# Designing a minibinder against an ABC transporter permease

The target is an ABC transporter permease from Pseudorhodoferax, possibly just one domain of it.

Target sequence: MHGWRACILALAVWALAGGASAHALRHEVRVGEAVVVSLHFTDGEPFAFERYELFRGKGTEPVQSGLTDAQGRLVLLPGAAGAAEGWRLRAFSVDGHGIDTALAFALHDNAAPAPPPAEPGWARVALGAGLILGLGALAKRLLRSRRA

Starting binder: MAEEWNELGLELIEAYLEDDELYLLLRDKNGDEIELRYKEEDGKWFLFVDPNVEYDEEGNEIEVEINPQFTKKEMEKAFAYAKRLYEELKREQR

Computed backbone of the complex, before any changes:
Amino acid sequence: MHGWRACILALAVWALAGGASAHALRHEVRVGEAVVVSLHFTDGEPFAFERYELFRGKGTEPVQSGLTDAQGRLVLLPGAAGAAEGWRLRAFSVDGHGIDTALAFALHDNAAPAPPPAEPGWARVALGAGLILGLGALAKRLLRSRRA
Amino acid sequence: MAEEWNELGLELIEAYLEDDELYLLLRDKNGDEIELRYKEEDGKWFLFVDPNVEYDEEGNEIEVEINPQFTKKEMEKAFAYAKRLYEELKREQR
């Protein structure tokens, strides 16, 4: 009897520790590739502190939402889930100005499928820079051609 | 109504209501088409623009520059024009 109760207590502590660890998060810093989206009017005035929503592919629920920063920027971490379907961005100013567009870019970070969170991204960025620029330029051509 | 868009250098090509949303097709001075949608979301009206999107890479970042192809003041005028056009088309729909 005594050993089985200790095993149950150990399992319960492990389960509680897992849950408590989620609520009492240890902070973690990761360096990696990101997409920085800057929203501004043609006169250079930023969409500062404006609400945005990001969607995957045909999804109807945003997978990311928030406010742009003082320079009209937001950051998205594309991850594996967004790479195949692309992204859609909606932005909503308090003055009733809206932006609704697809974002098409290809990241080649499949070089390590699920790279470790602690891995520095700069070495992979150096190798991927030419590829990303080439794919981005092509996607931009295709997207503008289809949108125009 | 269509003359207001000319102040922005735009030609109104098509406007219609569908599902209580206003859909607009405009053409700029370069002949490029611009799509706008005037719709209500969460009790507030928005003019949605299909913006210009540019991609660039710098360091460890991919930069995406997005602009609605308007200055802020032009966008305010476009919003006002869309609102008036929506209200006119709603009255005609009755």
């Amino acid at each position: 009897m005594h050993g089985w109760r200790a095993c149950i207590l150990a399992l319960a502590v492990w389960a509680l520790a897992g849950g408590a660890s989620a609520h009492a998060l240890r902070h973690e810093v990761r360096v990696g590739e990101a997409v920085v989206v800057s929203l501004h009017f043609t006169d250079g005035e930023p969409f500062a502190f404006e609400r945005y929503e990001l969607f995957r592919g045909k999804g109807t629920e945003p997978v990311q939402s928030g406010l742009t920063d003082a320079q009209g920027r937001l950051v998205l971490l594309p991850g594996a889930a967004g790479a195949a379907e692309g992204w859609r961005l909606r932005a909503f100013s308090v003055d009733g100005h809206g932006i609704d567009t697809a974002l098409a870019f290809a990241l080649h970070d499949n070089a390590a499928p699920a790279p470790p969170p602690a891995e520095p991204g700069w070495a992979r960025v150096a190798l991927g820079a030419g590829l990303i620029l080439g794919l981005g330029a092509l996607a931009k051509r295709l997207l503008r051609s289809r949108r125009a | 109504m269509a003359e207001e868009w000319n102040e922005l250098g735009l030609e109104l090509i098509e406007a219609y209501l569908e599902d209580d949303e206003l859909y607009l097709l405009l053409r700029d001075k370069n002949g490029d088409e611009i799509e706008l949608r005037y719709k209500e979301e969460d009790g507030k009206w928005f003019l949605f623009v299909d913006p210009n999107v540019e991609y660039d890479e710098e360091g460890n970042e991919i930069e995406v520059e997005i602009n609605p192809q308007f200055t802020k003041k032009e966008m305010e005028k476009a919003f006002a024009y869309a609102k008036r056009l929506y209200e006119e088309l709603k009255r005609e729909q009755r």

All structures and effects on binding here are computed predictions, not measurements.

## Strand 4 and its neighbours

Problem: In round 1, how do F48Q, Y55F and E65N affect the starting binder, our template?

Solution: Predicted affinity is far lower, and no reliable pose emerges. Binder F48 lies against target F92, G98, I99 and D100, a surface that polar glutamine may cover poorly. Binder Y55 hydrogen-bonds to the backbone of target A104, and binder E65 to target H40, so any of the substitutions could be responsible.

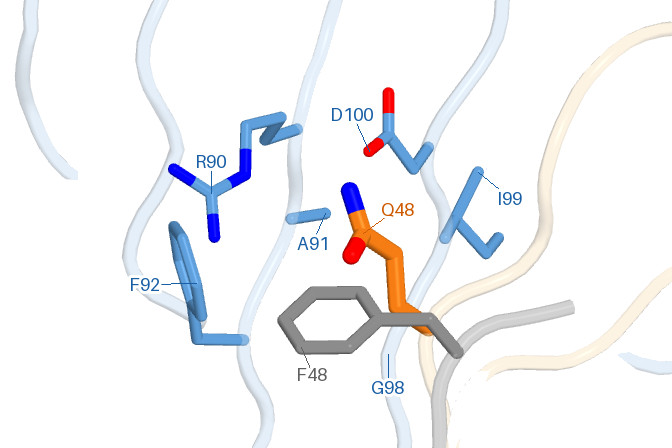
F48Q near target F92, G98 and I99, with the old side chain gray, the new one orange and target residues blue. Each close-up shows one of several predicted models, with close polar atoms joined by dashes; the text follows the consensus of the predictions, so the two can differ.

Problem: Round 2 tries D50S alone, in the loop after strand 4. What happens?

Solution: The variant ranks far worse and cannot be placed confidently. Binder D50 has no persistent target contact, so contacts do not explain this. It may help shape the loop.

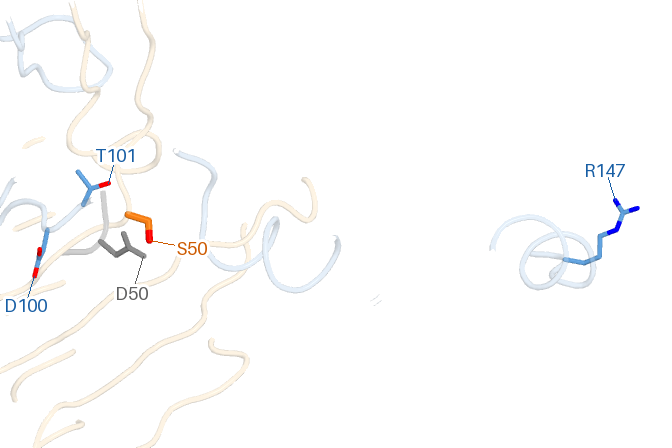
D50S with target D100, T101 and R147.

Problem: What do F48Y and E63D do in round 3?

Solution: Predicted binding is essentially unchanged, and the template stays. Binder Y48 still covers target G98, I99 and D100, though not F92, suggesting that another aromatic ring is acceptable. On strand 6, binder E63 only grazes target V36, whereas D63 hydrogen-bonds to target H40. The pose shifts, and binder R37 loses its salt bridge to target D100.

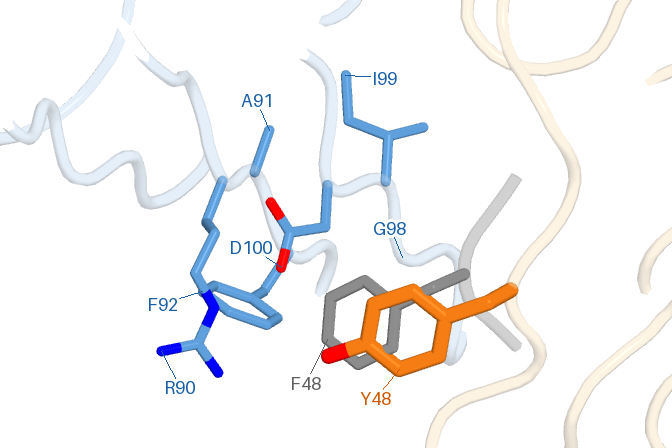
F48Y beside target F92, G98, I99 and D100.

Problem: How does round 4 fare with K44T and F48Q?

Solution: It ranks far worse, with no dependable pose. Binder K44 hydrogen-bonds to the backbone of target V94, which a short threonine may not reach. The ring at binder position 48 is also gone, so the effects cannot be separated.

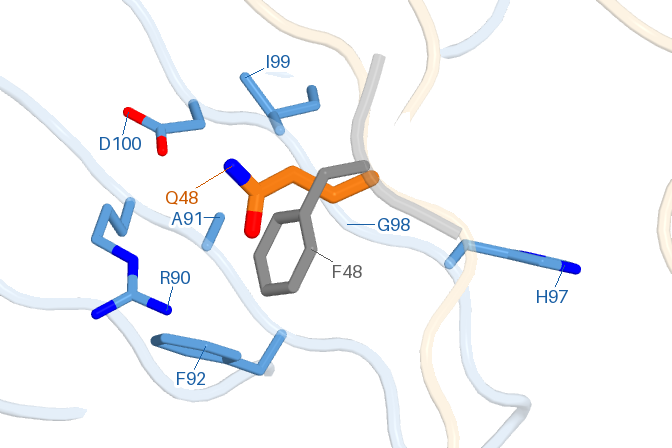
F48Q with target R90, F92, G98 and I99.

Problem: Round 5 combines R37K, F48E and E57L. What is the effect?

Solution: Predicted affinity is lower, and the pose is uncertain. Lysine keeps the charge with which binder R37 pairs with target D100, but has less reach. Glutamate at binder position 48 replaces a ring with a charge that the same aspartate could repel. Binder E57 has no steady contact to lose.

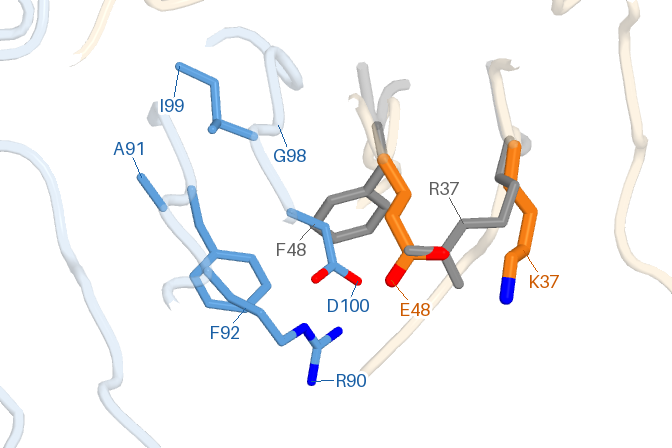
F48E and R37K near target R90, F92 and D100.

Problem: What follows from V49P, D50E and N52D in round 6?

Solution: Predicted binding is greatly reduced, with no settled pose. Binder V49 makes a backbone hydrogen bond with target G98, and proline, lacking an amide hydrogen, could disrupt that strand pairing. Binder D50 and N52 have no lasting contacts, although round 2 shows that position 50 is sensitive.

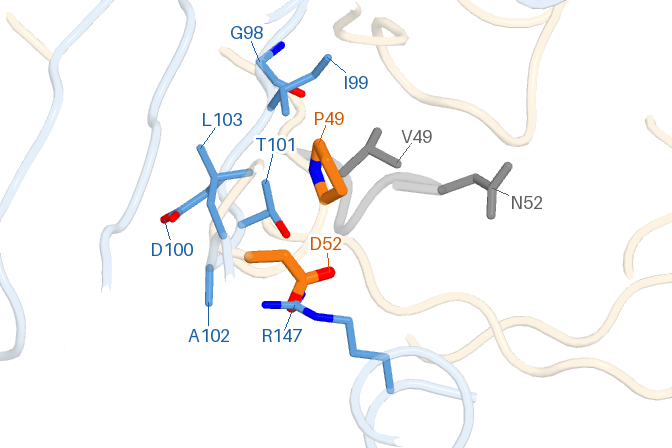
V49P and N52D alongside target G98 through L103.

## Helix 2 and the adjoining sheet

Problem: Round 7 introduces E41Y, M75N and E76L. How does it rank?

Solution: It ranks worse. Binder Y41 trades a salt bridge with target R90 for packing on target E53, R90 and F92 and a hydrogen bond to E53. Binder N75 hydrogen-bonds to target H97 but lacks methionine's contact with target F41. Binder L76 rests against target D95, removing a like-charge pairing. The pose shifts and the bridge from binder R37 to target D100 goes too, so lost salt bridges and packing may outweigh the gains.

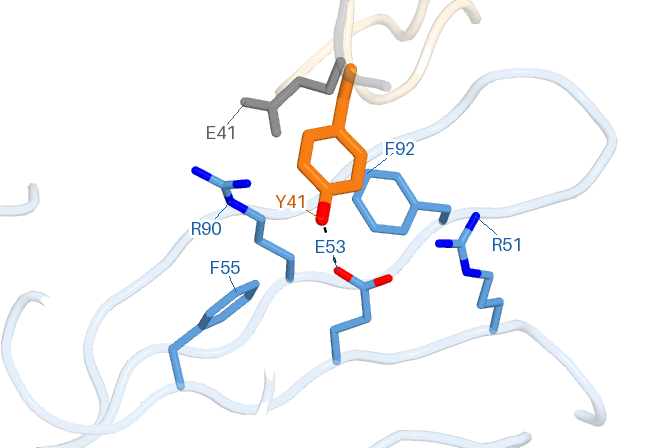
E41Y among target E53, R90 and F92.

Problem: What do F46Q and K72Y bring in round 8?

Solution: The pair is expected to hurt badly, and yields no trustworthy pose. Binder F46 sits on target F92 and G96, where glutamine offers less nonpolar surface. Binder K72 lies against target F41 and forms a salt bridge with target E45, which tyrosine cannot reproduce. Either loss could matter.

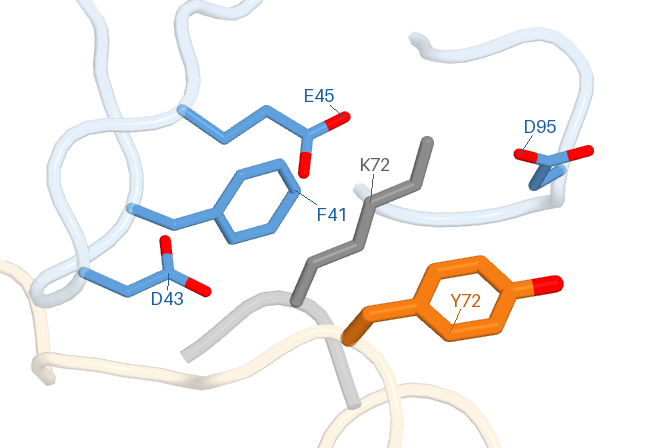
K72Y near target F41, D43 and E45.

Problem: And F46S with D50W, in round 9?

Solution: Predicted affinity falls sharply, and the placement is unreliable. Serine is probably too small to cover target F92 as binder F46 does. However, replacing binder D50 suffices for a large drop in round 2, so position 46 cannot be singled out.

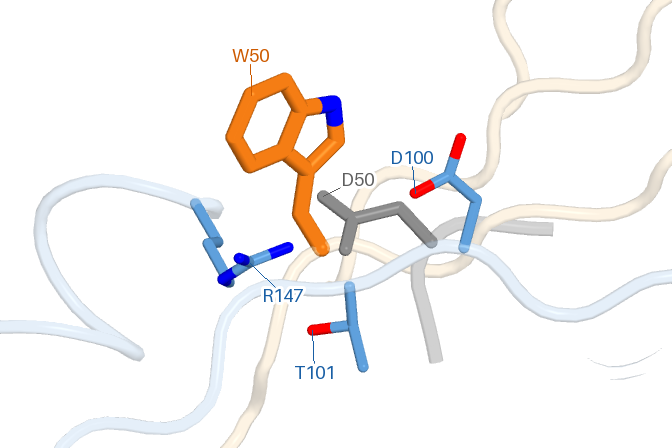
D50W with target D100, T101 and R147.

## Strand 6 and its flanking loops

Problem: Round 10 makes E58R, E61P and V64I. What results?

Solution: Predicted binding is improved, and this becomes the template. Binder E58 and E61 have no steady contacts, whereas R58 forms a salt bridge with target E33 and P61 nestles against target V35, V37, L103 and F105. Binder I64 adds target L39 to valine's contact with V37. As the pose shifts, its backbone partners move from target V36 and S38 to S38 and H40. Fuller hydrophobic coverage may help, but no substitution is tested alone.

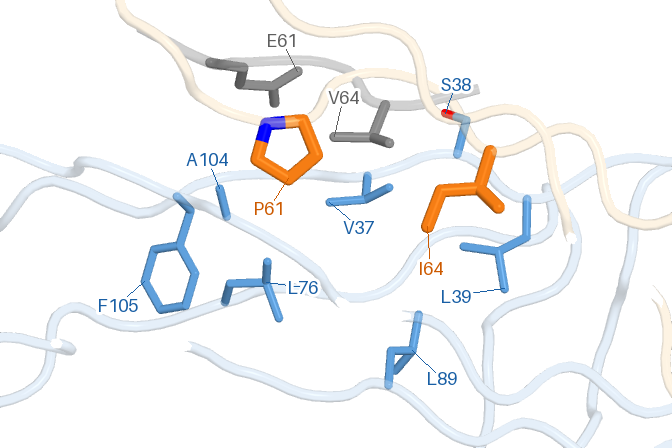
V64I and E61P near target V37, L39 and F105.

Problem: On this template, what do I62A and T71S do in round 11?

Solution: The variant ranks better, and both substitutions are carried forward. Binder position 62 switches its backbone hydrogen bond from target S38 to V36. Binder S71 touches target D43 and hydrogen-bonds through its backbone to target T42, where T71 has no steady contact in the round 10 design. The pose shifts again: binder Y55 regains contact with target F105, while binder R58 loses its salt bridge. The smaller side chains may let the strand settle more comfortably.

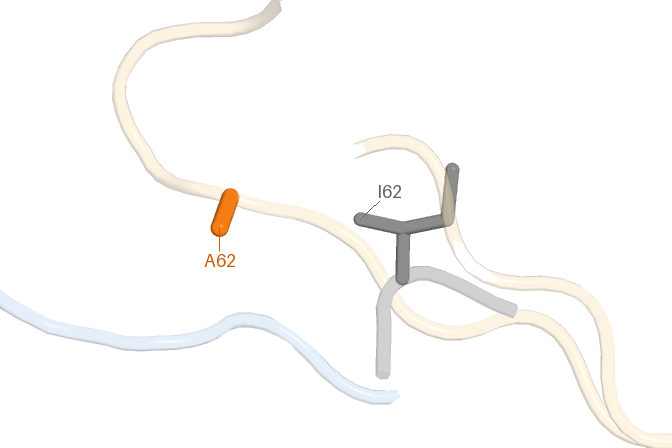
I62A, with no target residue near enough to be drawn.

## Strands 4 and 5 and the surrounding contacts

Problem: How do V49L and E76I perform in round 12?

Solution: Predicted affinity is much lower, without a credible pose. Leucine could keep the backbone bond from binder position 49 to target G98, but favors strands less than valine. Isoleucine at binder position 76 removes a like charge near target D95. The contacts give no clear explanation.

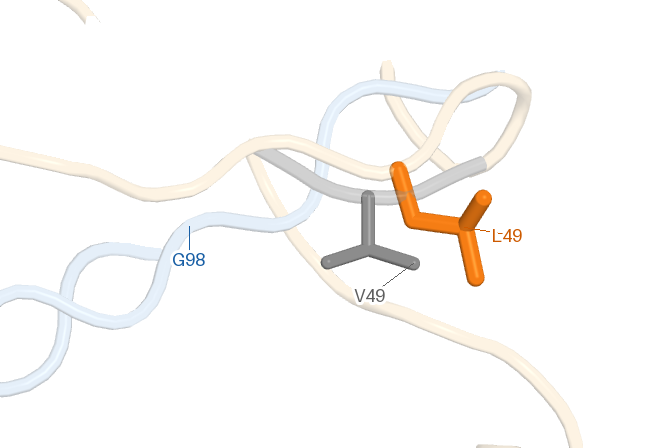
V49L beside target G98.

Problem: Round 13 tests F46L, F48L and F70Q. What is the outcome?

Solution: Predicted binding is strongly reduced, and the pose is unresolved. Leucines at binder positions 46 and 48 stay hydrophobic but may not replace flat rings over target G96 and G98. Binder F70 bonds to target T42 through its backbone, so any effect of glutamine there may be indirect.

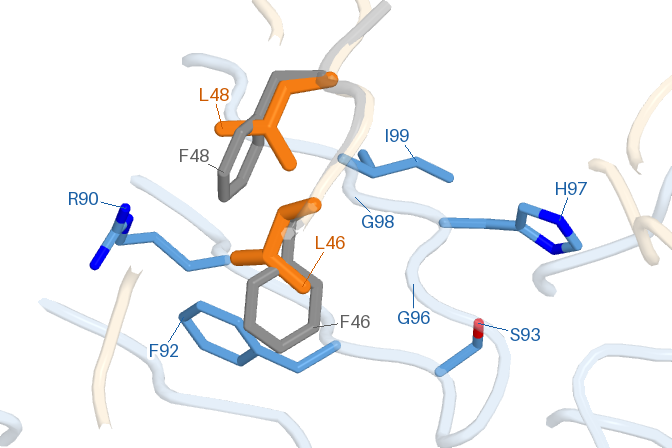
F48L and F46L over target F92, G96 and G98.

Problem: What about V49T, M75Q and F79Y in round 14?

Solution: The trio ranks far worse and has no convincing placement. Binder V49 pairs with target G98, while binder M75 touches target F41 and H97, and binder F79 touches target G96. Each substitution adds polarity, which may be costly in these packed surroundings.

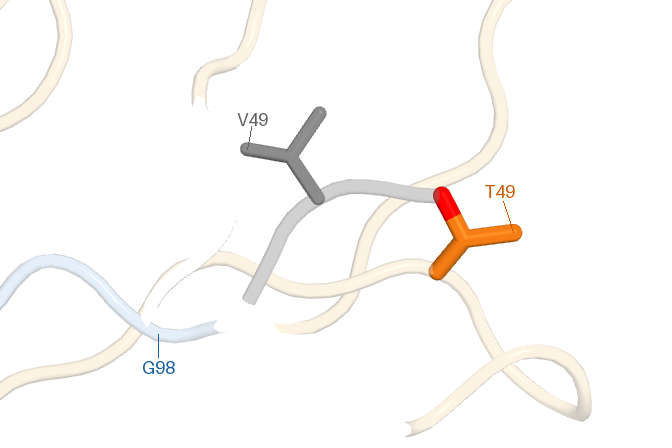
V49T next to target G98.

Problem: Round 15 brings Y55E and Q69L. How does the binder respond?

Solution: These substitutions are expected to hurt greatly, and no firm pose is found. Binder Y55 lies on target A104 and F105 and hydrogen-bonds to the A104 backbone. Binder Q69 only brushes target T42, so losing the tyrosine is the likelier cause.

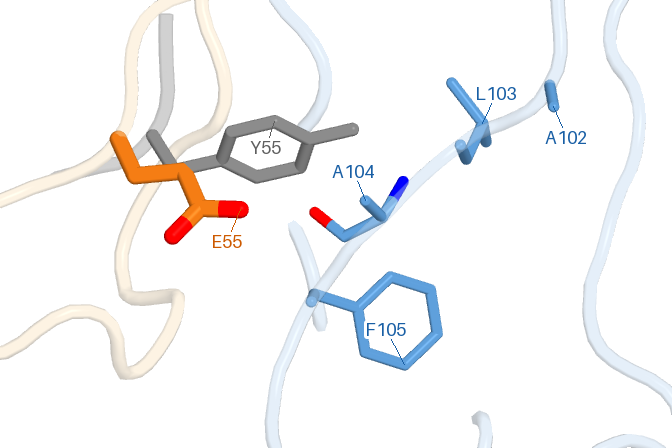
Y55E near target L103, A104 and F105.

## The loop after strand 6

Problem: What does P68L do by itself in round 16?

Solution: Predicted affinity is higher, making this the template. Binder P68 touches target F41 and F47. L68 keeps both, reaches target L39, H40 and I99, and adds a backbone hydrogen bond with H40. Leucine probably fills this hydrophobic pocket better while supplying the amide hydrogen that proline lacks. Elsewhere, binder F79 gains contact with target H97, and binder F48 loses target F92.

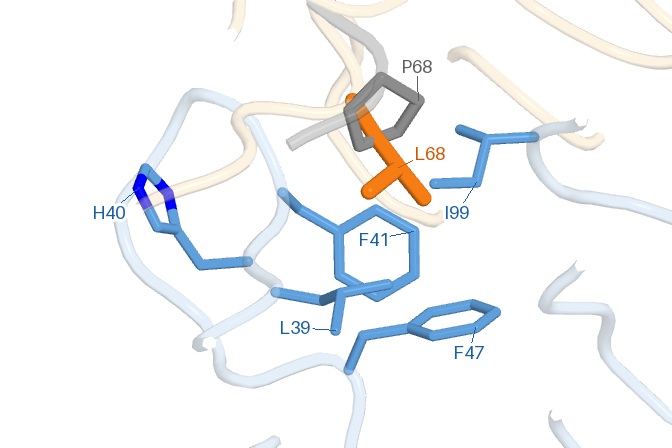
P68L among target L39, H40, F41, F47 and I99.

## The whole interface

The round 16 design is the best overall. It carries E58R, E61P, I62A, V64I, P68L and T71S, ranks far better than the start and has a confidently predicted interface.

Final binder: MAEEWNELGLELIEAYLEDDELYLLLRDKNGDEIELRYKEEDGKWFLFVDPNVEYDERGNPAEIEINLQFSKKEMEKAFAYAKRLYEELKREQR

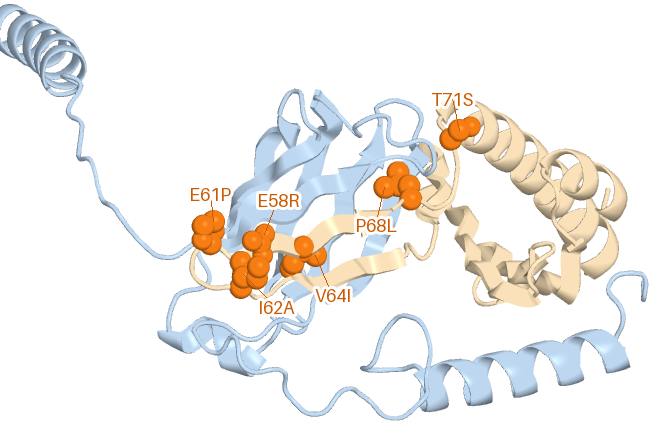
The final complex, with the target pale blue, the binder pale orange and side chains that differ from the start as orange spheres.

The predictions favor a binder that pairs with two target strands: binder L47 and V49 with target G96 and G98, and binder positions 62 to 68 with target A34 to H40. They favor hydrophobic side chains at binder positions 64 and 66, over target V37, and leucine at 68, the only gain traced to a single substitution. Proline at 61 and alanine at 62 also fit, though each arrives with other changes.

They also favor keeping aromatic rings at binder positions 46 and 48, tyrosine at 55, valine at 49 and aspartate at 50. Binder R37 and E41 supply charges complementary to target D100 and R90. Avoid replacing D50 and, on the weaker evidence of combined substitutions, avoid removing those rings, putting proline at 49 or making M75 more polar.